Mutating a nanobody against a bacterial SDR family oxidoreductase

A phenylalanine on a strand, flanked by helices and just past a loop bearing two asparagines, was the landmark of the surface we will be looking at. It belonged to our target, a bacterial oxidoreductase of the SDR family. The binder was a nanobody. Every structure and every effect on binding described here was predicted by computer, and none was measured at the bench.

The target sequence: MDLGLKGKVAVVTGGTAGIGLATAQAFIDEGAYVAVCGRHLDLLKTALKQLGNNAFGCQTDMTNENEVYGFARQVNDHFGHIDIWVNNVGASFARKDTWYTGKEIDAHYAVNFKSVVMGSQAAIPYLEKQGGVIINVSSLAARCATSGRATLYGPMKAAVVNYTNTLAGEVAAKGIRVLCIMPGFTLTPLVAQTIAPEELNKQVKSCLLRRPAQPEEIAGPIVFLASQQAAYMDAATIEVSGGRNVTLNPGYSYND

The starting nanobody: QVQLQESGGGLVQAGGSLRLSCTASGRTEILGGMGWFRQAPGKDREFVAAIFLLFGRADNAGSVKGRFTISRDNAKNTVYLQMNSLKPEDTAVYYCAAKDVNLSFRAGEYDYWGQGTQVTVSS

Computed backbone of the complex, before any changes:
Amino acid sequence: MDLGLKGKVAVVTGGTAGIGLATAQAFIDEGAYVAVCGRHLDLLKTALKQLGNNAFGCQTDMTNENEVYGFARQVNDHFGHIDIWVNNVGASFARKDTWYTGKEIDAHYAVNFKSVVMGSQAAIPYLEKQGGVIINVSSLAARCATSGRATLYGPMKAAVVNYTNTLAGEVAAKGIRVLCIMPGFTLTPLVAQTIAPEELNKQVKSCLLRRPAQPEEIAGPIVFLASQQAAYMDAATIEVSGGRNVTLNPGYSYND
Amino acid sequence: QVQLQESGGGLVQAGGSLRLSCTASGRTEILGGMGWFRQAPGKDREFVAAIFLLFGRADNAGSVKGRFTISRDNAKNTVYLQMNSLKPEDTAVYYCAAKDVNLSFRAGEYDYWGQGTQVTVSS
Repeated sequence: MDLGLKGKVAVVTGGTAGIGLATAQAFIDEGAYVAVCGRHLDLLKTALKQLGNNAFGCQTDMTNENEVYGFARQVNDHFGHIDIWVNNVGASFARKDTWYTGKEIDAHYAVNFKSVVMGSQAAIPYLEKQGGVIINVSSLAARCATSGRATLYGPMKAAVVNYTNTLAGEVAAKGIRVLCIMPGFTLTPLVAQTIAPEELNKQVKSCLLRRPAQPEEIAGPIVFLASQQAAYMDAATIEVSGGRNVTLNPGYSYND
Repeated sequence: QVQLQESGGGLVQAGGSLRLSCTASGRTEILGGMGWFRQAPGKDREFVAAIFLLFGRADNAGSVKGRFTISRDNAKNTVYLQMNSLKPEDTAVYYCAAKDVNLSFRAGEYDYWGQGTQVTVSS
């Protein structure tokens, strides 16, 4: 299957670790050029050394409007065009012992939703020149609420799903597709370093596949959605969750 | 792993021109970008110009825009700084710098530095 990505320019926001880095690497492996960003220079340099000279990077806070527009401009200046934009910046914050302050609400909004809107708006002028695609990284949390965790994360990721569909309708005539992916439980380096073994075992039992995803297993679908093979997919949300929390009896076939 | 050698400095009258060269040696295949910084006596080192080696996109500091042009010759592992319409305030030691990744051009992020070449512009 030819994905038609050779020579395309793909932006992956927050592409210095985890799903973002795996996605950037997967685009490189398909012959694309890649731009990544992050707030931490050392992580950005490490990611760029892995990705090679077909990658370009900028230190960027995706919650800062001027930095986001500056990032898009620098990517276009470097490669001459932008074909694919993946909004991958996001974070889940643990809830404290008290209810949220206004600042904490603003922080959840900024990193998980504003960053997606700012990235998309910055990309559109470049994507419309030849057509292109925006892919928003949401989460299973958009569909499957979990009490006792970061209460605002799910709502923000649900907003990303709705925004995807609204934006798709607004930019279709410009030749821009807008898609969303909902990853499930993914064993990123951060998760691997921090999760207790007993908690890992508990969480994987809610997945029909009985394991977490590796970051590359989220990256593959993202790269496919950006490809010519997905050209008829627009305003679509694709769950990549290993069947997590889709049936009330997930252990049935395992004789649990 | 990479050494940088500057050449082409010297004394020139105001309004004149100079061309600086910087040749990279060693593991040059790892280099993403190369550029020039300068430091006048008693001042901080400042960005002058830089170029990405693979794609050739260049950027210049505002103070030299329109007067200085950076270019590359990848076959020779060399970048050039063409300095036209030189002014006394361009007097400085000019340093070649290189980075082993394609990051945005500004100072503090370059991995390799040359020893510098003096440019003196007389009034």

Residues are numbered sequentially along each chain, so the nanobody does not follow a standard antibody scheme. Each design added a mutation to the parent, meaning the best design up to that point. The first parent was the starting nanobody, which could not be placed on the target with any confidence.

Design 1. L103P, in the binder's CDR3, was expected to bind less tightly than the parent. Proline shortened the side chain and restricted the backbone, but neither version had a dependable pose, so there were no contacts to explain the difference.

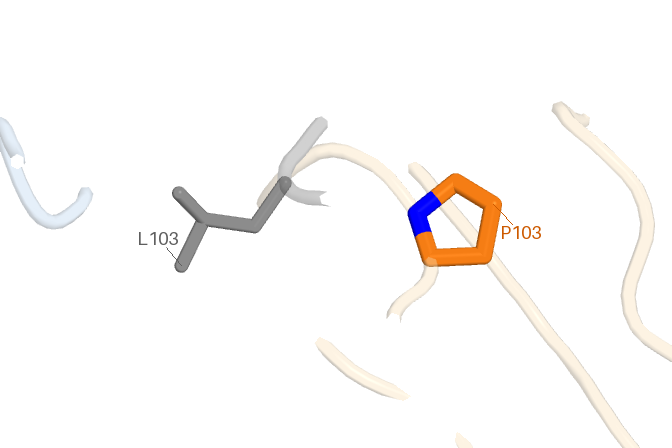
L103P, with the old binder laid onto the new pose, the old side chain gray and the new one orange; target residues, blue in these close-ups, are too distant to be drawn here. Each close-up shows one of several predicted models, with close polar atoms joined by dashes; some don't hold up in repeat predictions, and the text doesn't count them.

Design 2. Versus the parent, V101L was probably the weaker binder. This CDR3 mutation kept the side chain hydrophobic and added one carbon. The nanobody's position remained uncertain, and the result could not be traced to any interaction.

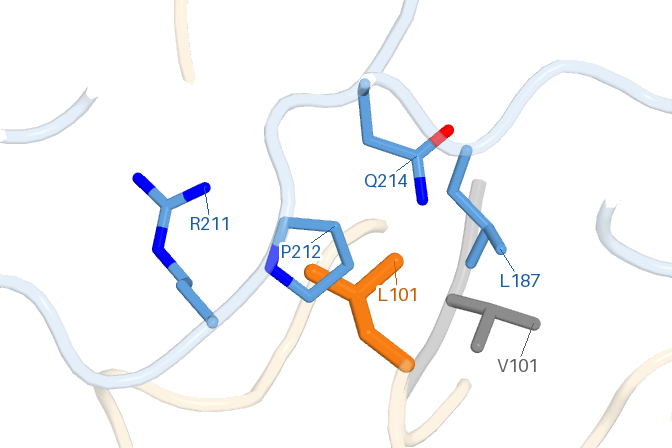
V101L, with the old binder laid onto the new pose, near target residues L187, R211, P212 and Q214.

Design 3. For G108A, the bottom line was poorer predicted binding. Alanine put a methyl group on a flexible point in CDR3, but with no reliable complex before or after, the cause stayed open.

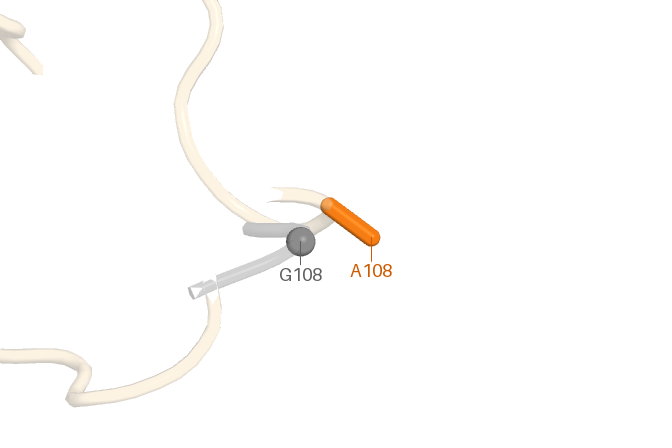
G108A, with the old binder laid onto the new pose and no target residue near enough to draw.

Design 4. G32V, in CDR1, went down as a probable loss in binding. A branched hydrophobic side chain took the place of glycine, and again no trustworthy pose emerged to show why. The starting nanobody remained the parent.

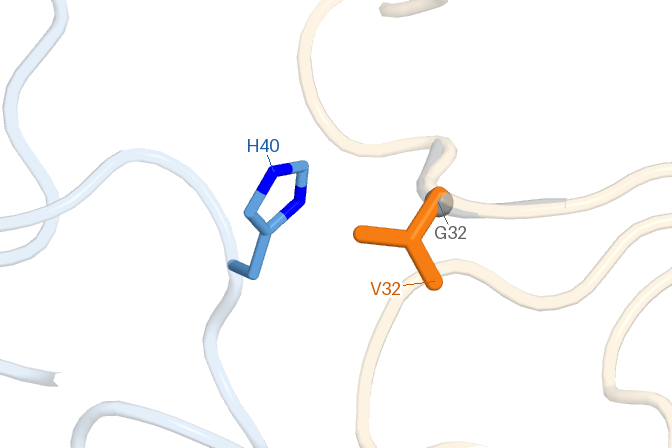
G32V, with the old binder laid onto the new pose, near target H40.

Design 5. With L54K introduced into CDR2, binding was predicted to improve greatly. The leucine version had never found a convincing position, whereas this one docked with the binder's K54 hydrogen-bonded to the target's N54. A long side chain with a polar tip plausibly suited that asparagine loop better than leucine, whose side chain cannot hydrogen-bond, although one bond hardly accounted for a whole pose. L54K was carried forward as the new parent.

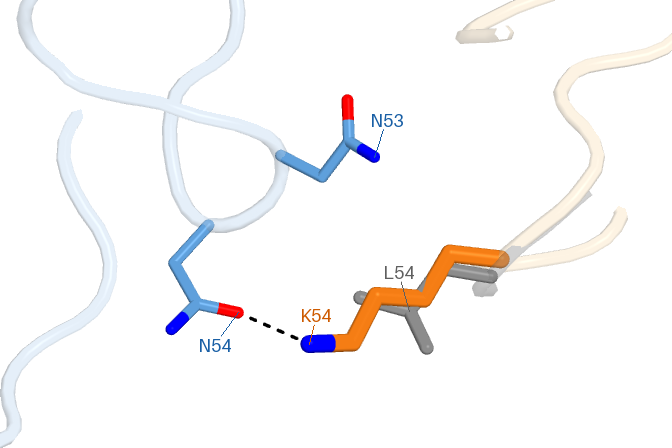
L54K beside target residues N53 and N54.

Design 6. At first pass, D100S seemed to hurt modelled binding. In the parent, this CDR3 aspartate formed a salt bridge with K49 on a target helix. Serine, shorter and uncharged, only grazed the target's K49 and N53, and the binder's S104 also lost its packing against target C58. The missing charge pair was the likeliest cause, and the aspartate stayed.

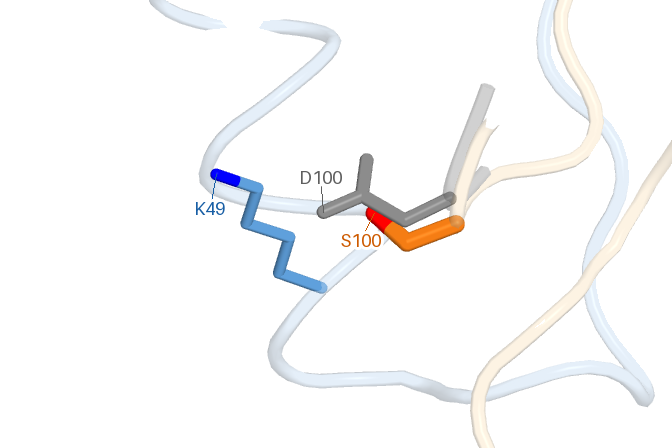
D100S beside target K49.

Design 7. The F55I variant was expected to hold the target less tightly than the parent. The binder's F55, in CDR2, had rested against three aromatic target residues, Y33, H78 and F79, and isoleucine kept only H78. In CDR3, L103 gained contact with target G57 while S104 lost target C58. I take this to mean that a broad, flat ring spanned the aromatic cluster better than a compact, branched side chain.

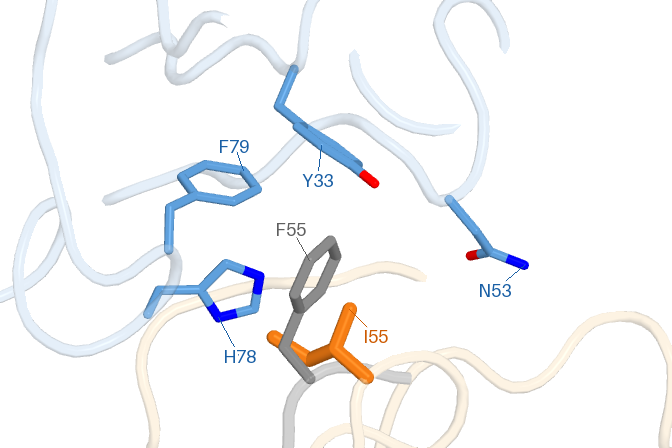
F55I with target residues Y33, N53, H78 and F79.

Design 8. Next to the parent, F52I was probably a far weaker binder. The binder's F52, also in CDR2, had packed against the target's H78 and F56, the landmark phenylalanine. With isoleucine there, the nanobody could no longer be docked with confidence. That suggested the ring helped to seat the binder, in a way that hydrophobicity alone did not.

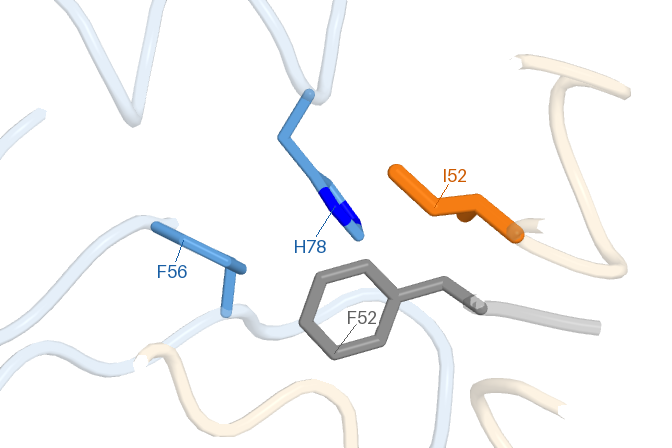
F52I with target residues F56 and H78.

Design 9. The verdict on G32R was improved predicted binding. The CDR1 glycine had only brushed the target's N53, while arginine both lay against it and hydrogen-bonded to it. The binder's N102, in CDR3, gained a hydrogen bond to N53 as well, so two loops now converged on that asparagine. Reach and a polar tip probably mattered. Valine had offered neither, though it was tried in a parent without a settled pose. The new parent carried G32R+L54K.

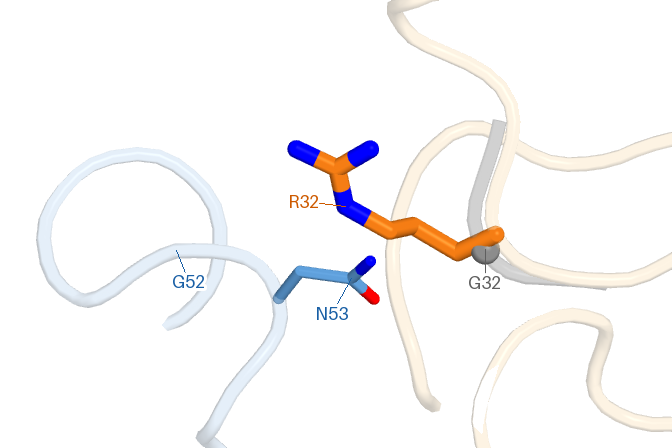
G32R beside target residues G52 and N53.

Design 10. F55I, now on the parent with R32, was marked as a probable worse binder. Once more, isoleucine held on to the target's H78 and let go of Y33 and F79. The binder's G108 gained a backbone hydrogen bond to target K45, but its N102 lost contact with target H78, and its L103 with target L41. Seeing the same local loss in two backgrounds strengthened the case for the ring.

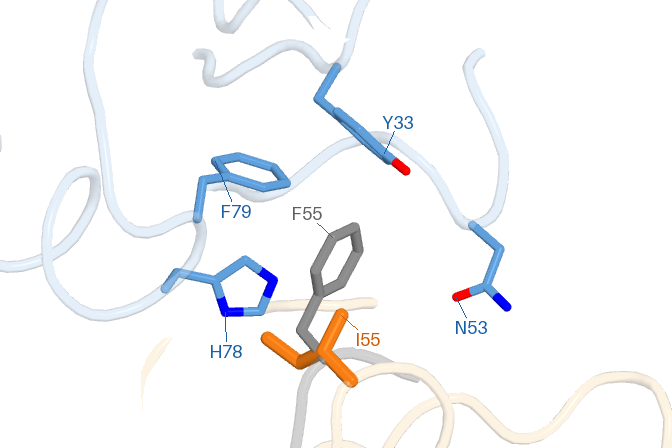
F55I in the R32 background, with target residues Y33, N53, H78 and F79.

Design 11. When F55Y was introduced, binding was predicted to weaken. Tyrosine kept the packing on the target's H78 and F79 and added a hydrogen bond to the backbone of target N53. It gave up target Y33, however, and the binder's N102 came away from H78. So a ring was not sufficient, and the new bond apparently did not repay the lost packing. Both replacements for this phenylalanine had forfeited Y33.

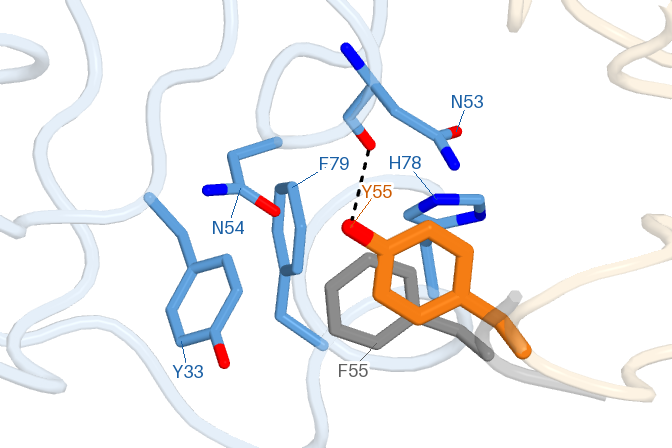
F55Y with target residues Y33, N53, N54, H78 and F79.

Design 12. By the prediction, F52V should have bound less tightly than the parent. Valine still touched the target's H78 but no longer reached F56. The binder's K54 also lost its packing on target N53 and its hydrogen bond to target N54, and the binder's L103 lost target L41. Together with F52I, this suggested that the phenylalanine supported contacts well beyond its own. Valine kept a pose where isoleucine had not, but the parents differed, so the two could not be ranked directly.

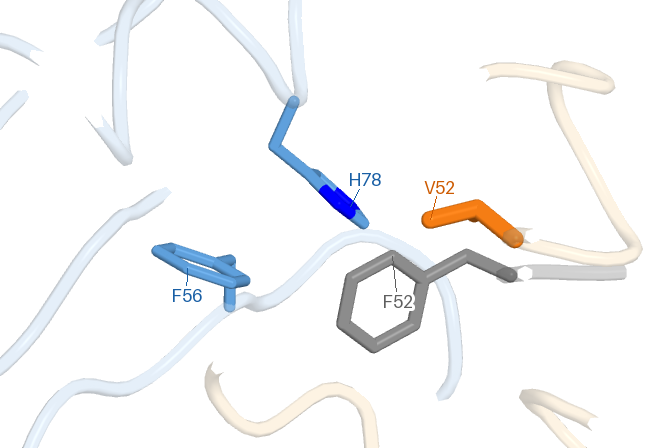
F52V with target residues F56 and H78.

Design 13. Compared with the parent, L103F was likely the weaker binder. This CDR3 leucine had nestled between a target helix and strand, touching L41, L44, K45, L48 and G57. Phenylalanine retained only L41 and L48. The larger, rigid ring presumably fitted this hollow less well, so extra bulk bought less contact.

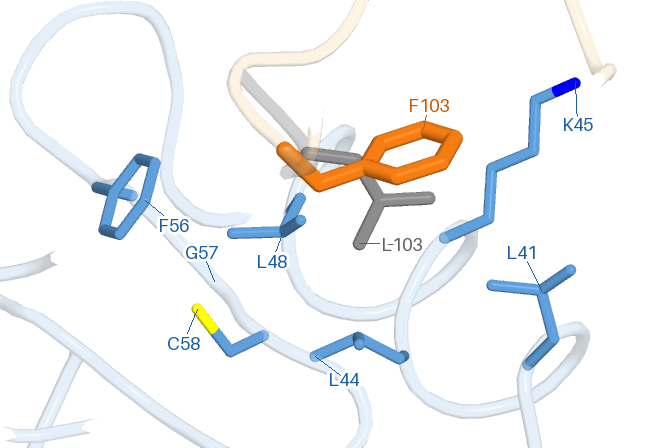
L103F among target residues L41, L44, K45, L48, F56, G57 and C58.

Design 14. V101Q came down to much poorer predicted binding. In the parent, this CDR3 valine packed against L48 and K49 on the target helix, and with glutamine the pose became unreliable. A longer, polar side chain was probably a poor match for that snug, largely nonpolar contact. Leucine had also fared worse here, albeit in the undocked starting nanobody, which hinted that size mattered as well as polarity.

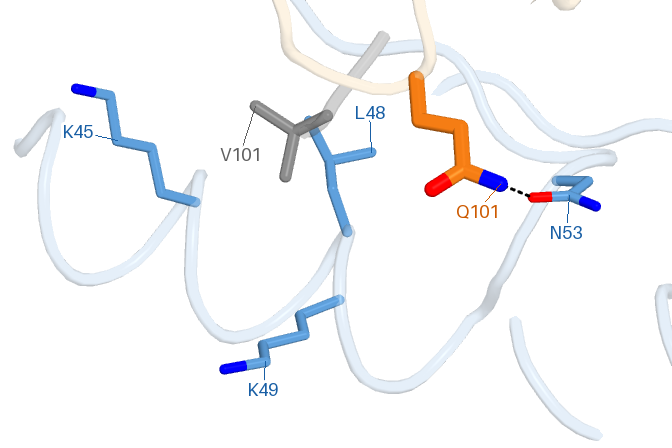
V101Q with target residues K45, L48, K49 and N53.

Design 15. S104P, in CDR3, was noted as a probable gain in binding. Serine had packed on the target's C58 and shared a backbone-to-backbone hydrogen bond with target G57. Proline, which has no backbone NH to donate, lost that bond but packed on both F56 and C58 of the target strand. The binder's L103 also lost target L41. The added packing, perhaps helped by a stiffer loop, evidently outweighed these losses, and S104P joined the parent.

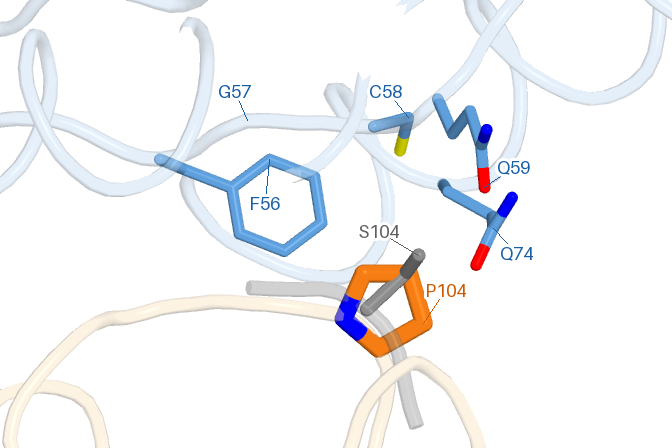
S104P with target residues F56, G57, C58, Q59 and Q74.

Design 16. With R32K in CDR1, binding was expected to weaken. Lysine kept the positive charge and, like arginine, packed on and hydrogen-bonded to the target's N53. What disappeared was the hydrogen bond from the binder's N102 to N53, the one that had arrived with arginine. Its broader guanidinium group may have held N53 where N102 could also reach it, so R32 was kept.

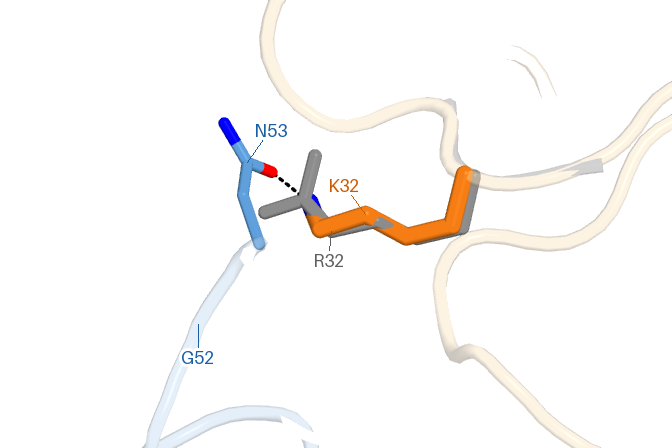
R32K beside target residues G52 and N53.

Design 17. On a quick look, N102S seemed to hurt predicted binding. This CDR3 asparagine had hydrogen-bonded to the target's N53 and to the backbone of N53 and A55, while packing on target F56 and H78. Serine kept only the F56 contact and a backbone-to-backbone hydrogen bond with target G57. Its short hydroxyl side chain presumably could not stand in for an amide serving several partners, and the parent was retained.

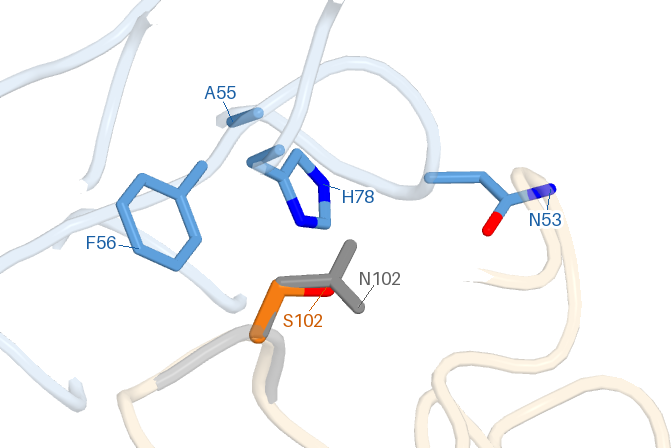
N102S with target residues N53, A55, F56 and H78.

The best design overall was therefore design 15, carrying G32R+L54K+S104P. It had a confidently modelled interface and was predicted to bind far better than the starting nanobody.

Its sequence: QVQLQESGGGLVQAGGSLRLSCTASGRTEILRGMGWFRQAPGKDREFVAAIFLKFGRADNAGSVKGRFTISRDNAKNTVYLQMNSLKPEDTAVYYCAAKDVNLPFRAGEYDYWGQGTQVTVSS

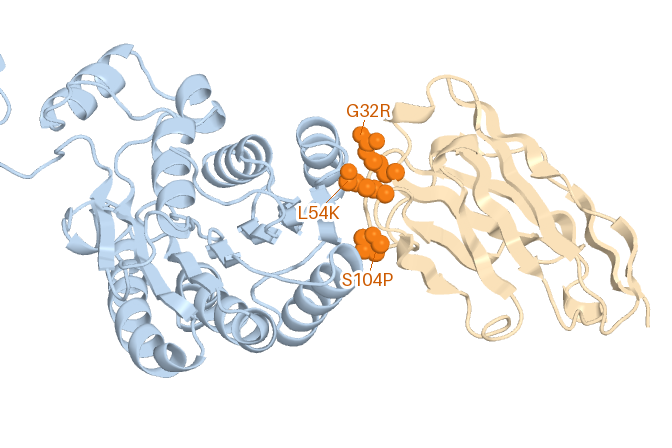
The whole final complex, with the target pale blue, the binder pale orange and the side chains that differ from the start shown as orange spheres.

So what did this target want? At its asparagine loop, the predictions favored long side chains with polar tips: the binder's K54 against target N54, and the binder's R32 against target N53. The amide of the binder's N102 tied that loop to the neighboring strand. On the aromatic surface, they favored phenylalanine at binder position 52, against target F56 and H78, and at position 55, against target Y33, H78 and F79.

Along the target's helix and strand, the preference was for modestly sized nonpolar residues in CDR3: V101 against target L48 and K49, L103 against target L44, K45, L48 and G57, and P104 against target F56 and C58. The helix lysines were met by acids, with the binder's D100 pairing with K49 and its D111 with K45. The binder's R57 also contacted target D77 and H78, but neither R57 nor D111 was mutated, so their contributions went untested.

The predictions argued against replacing either CDR2 phenylalanine with a branched aliphatic residue, adding a hydroxyl at binder position 55, enlarging 101 or 103, or trimming 100 or 102 to serine. Even lysine for arginine at 32 carried a predicted cost. What they favored was a side chain that fitted its own patch of target while helping its neighbors keep their contacts.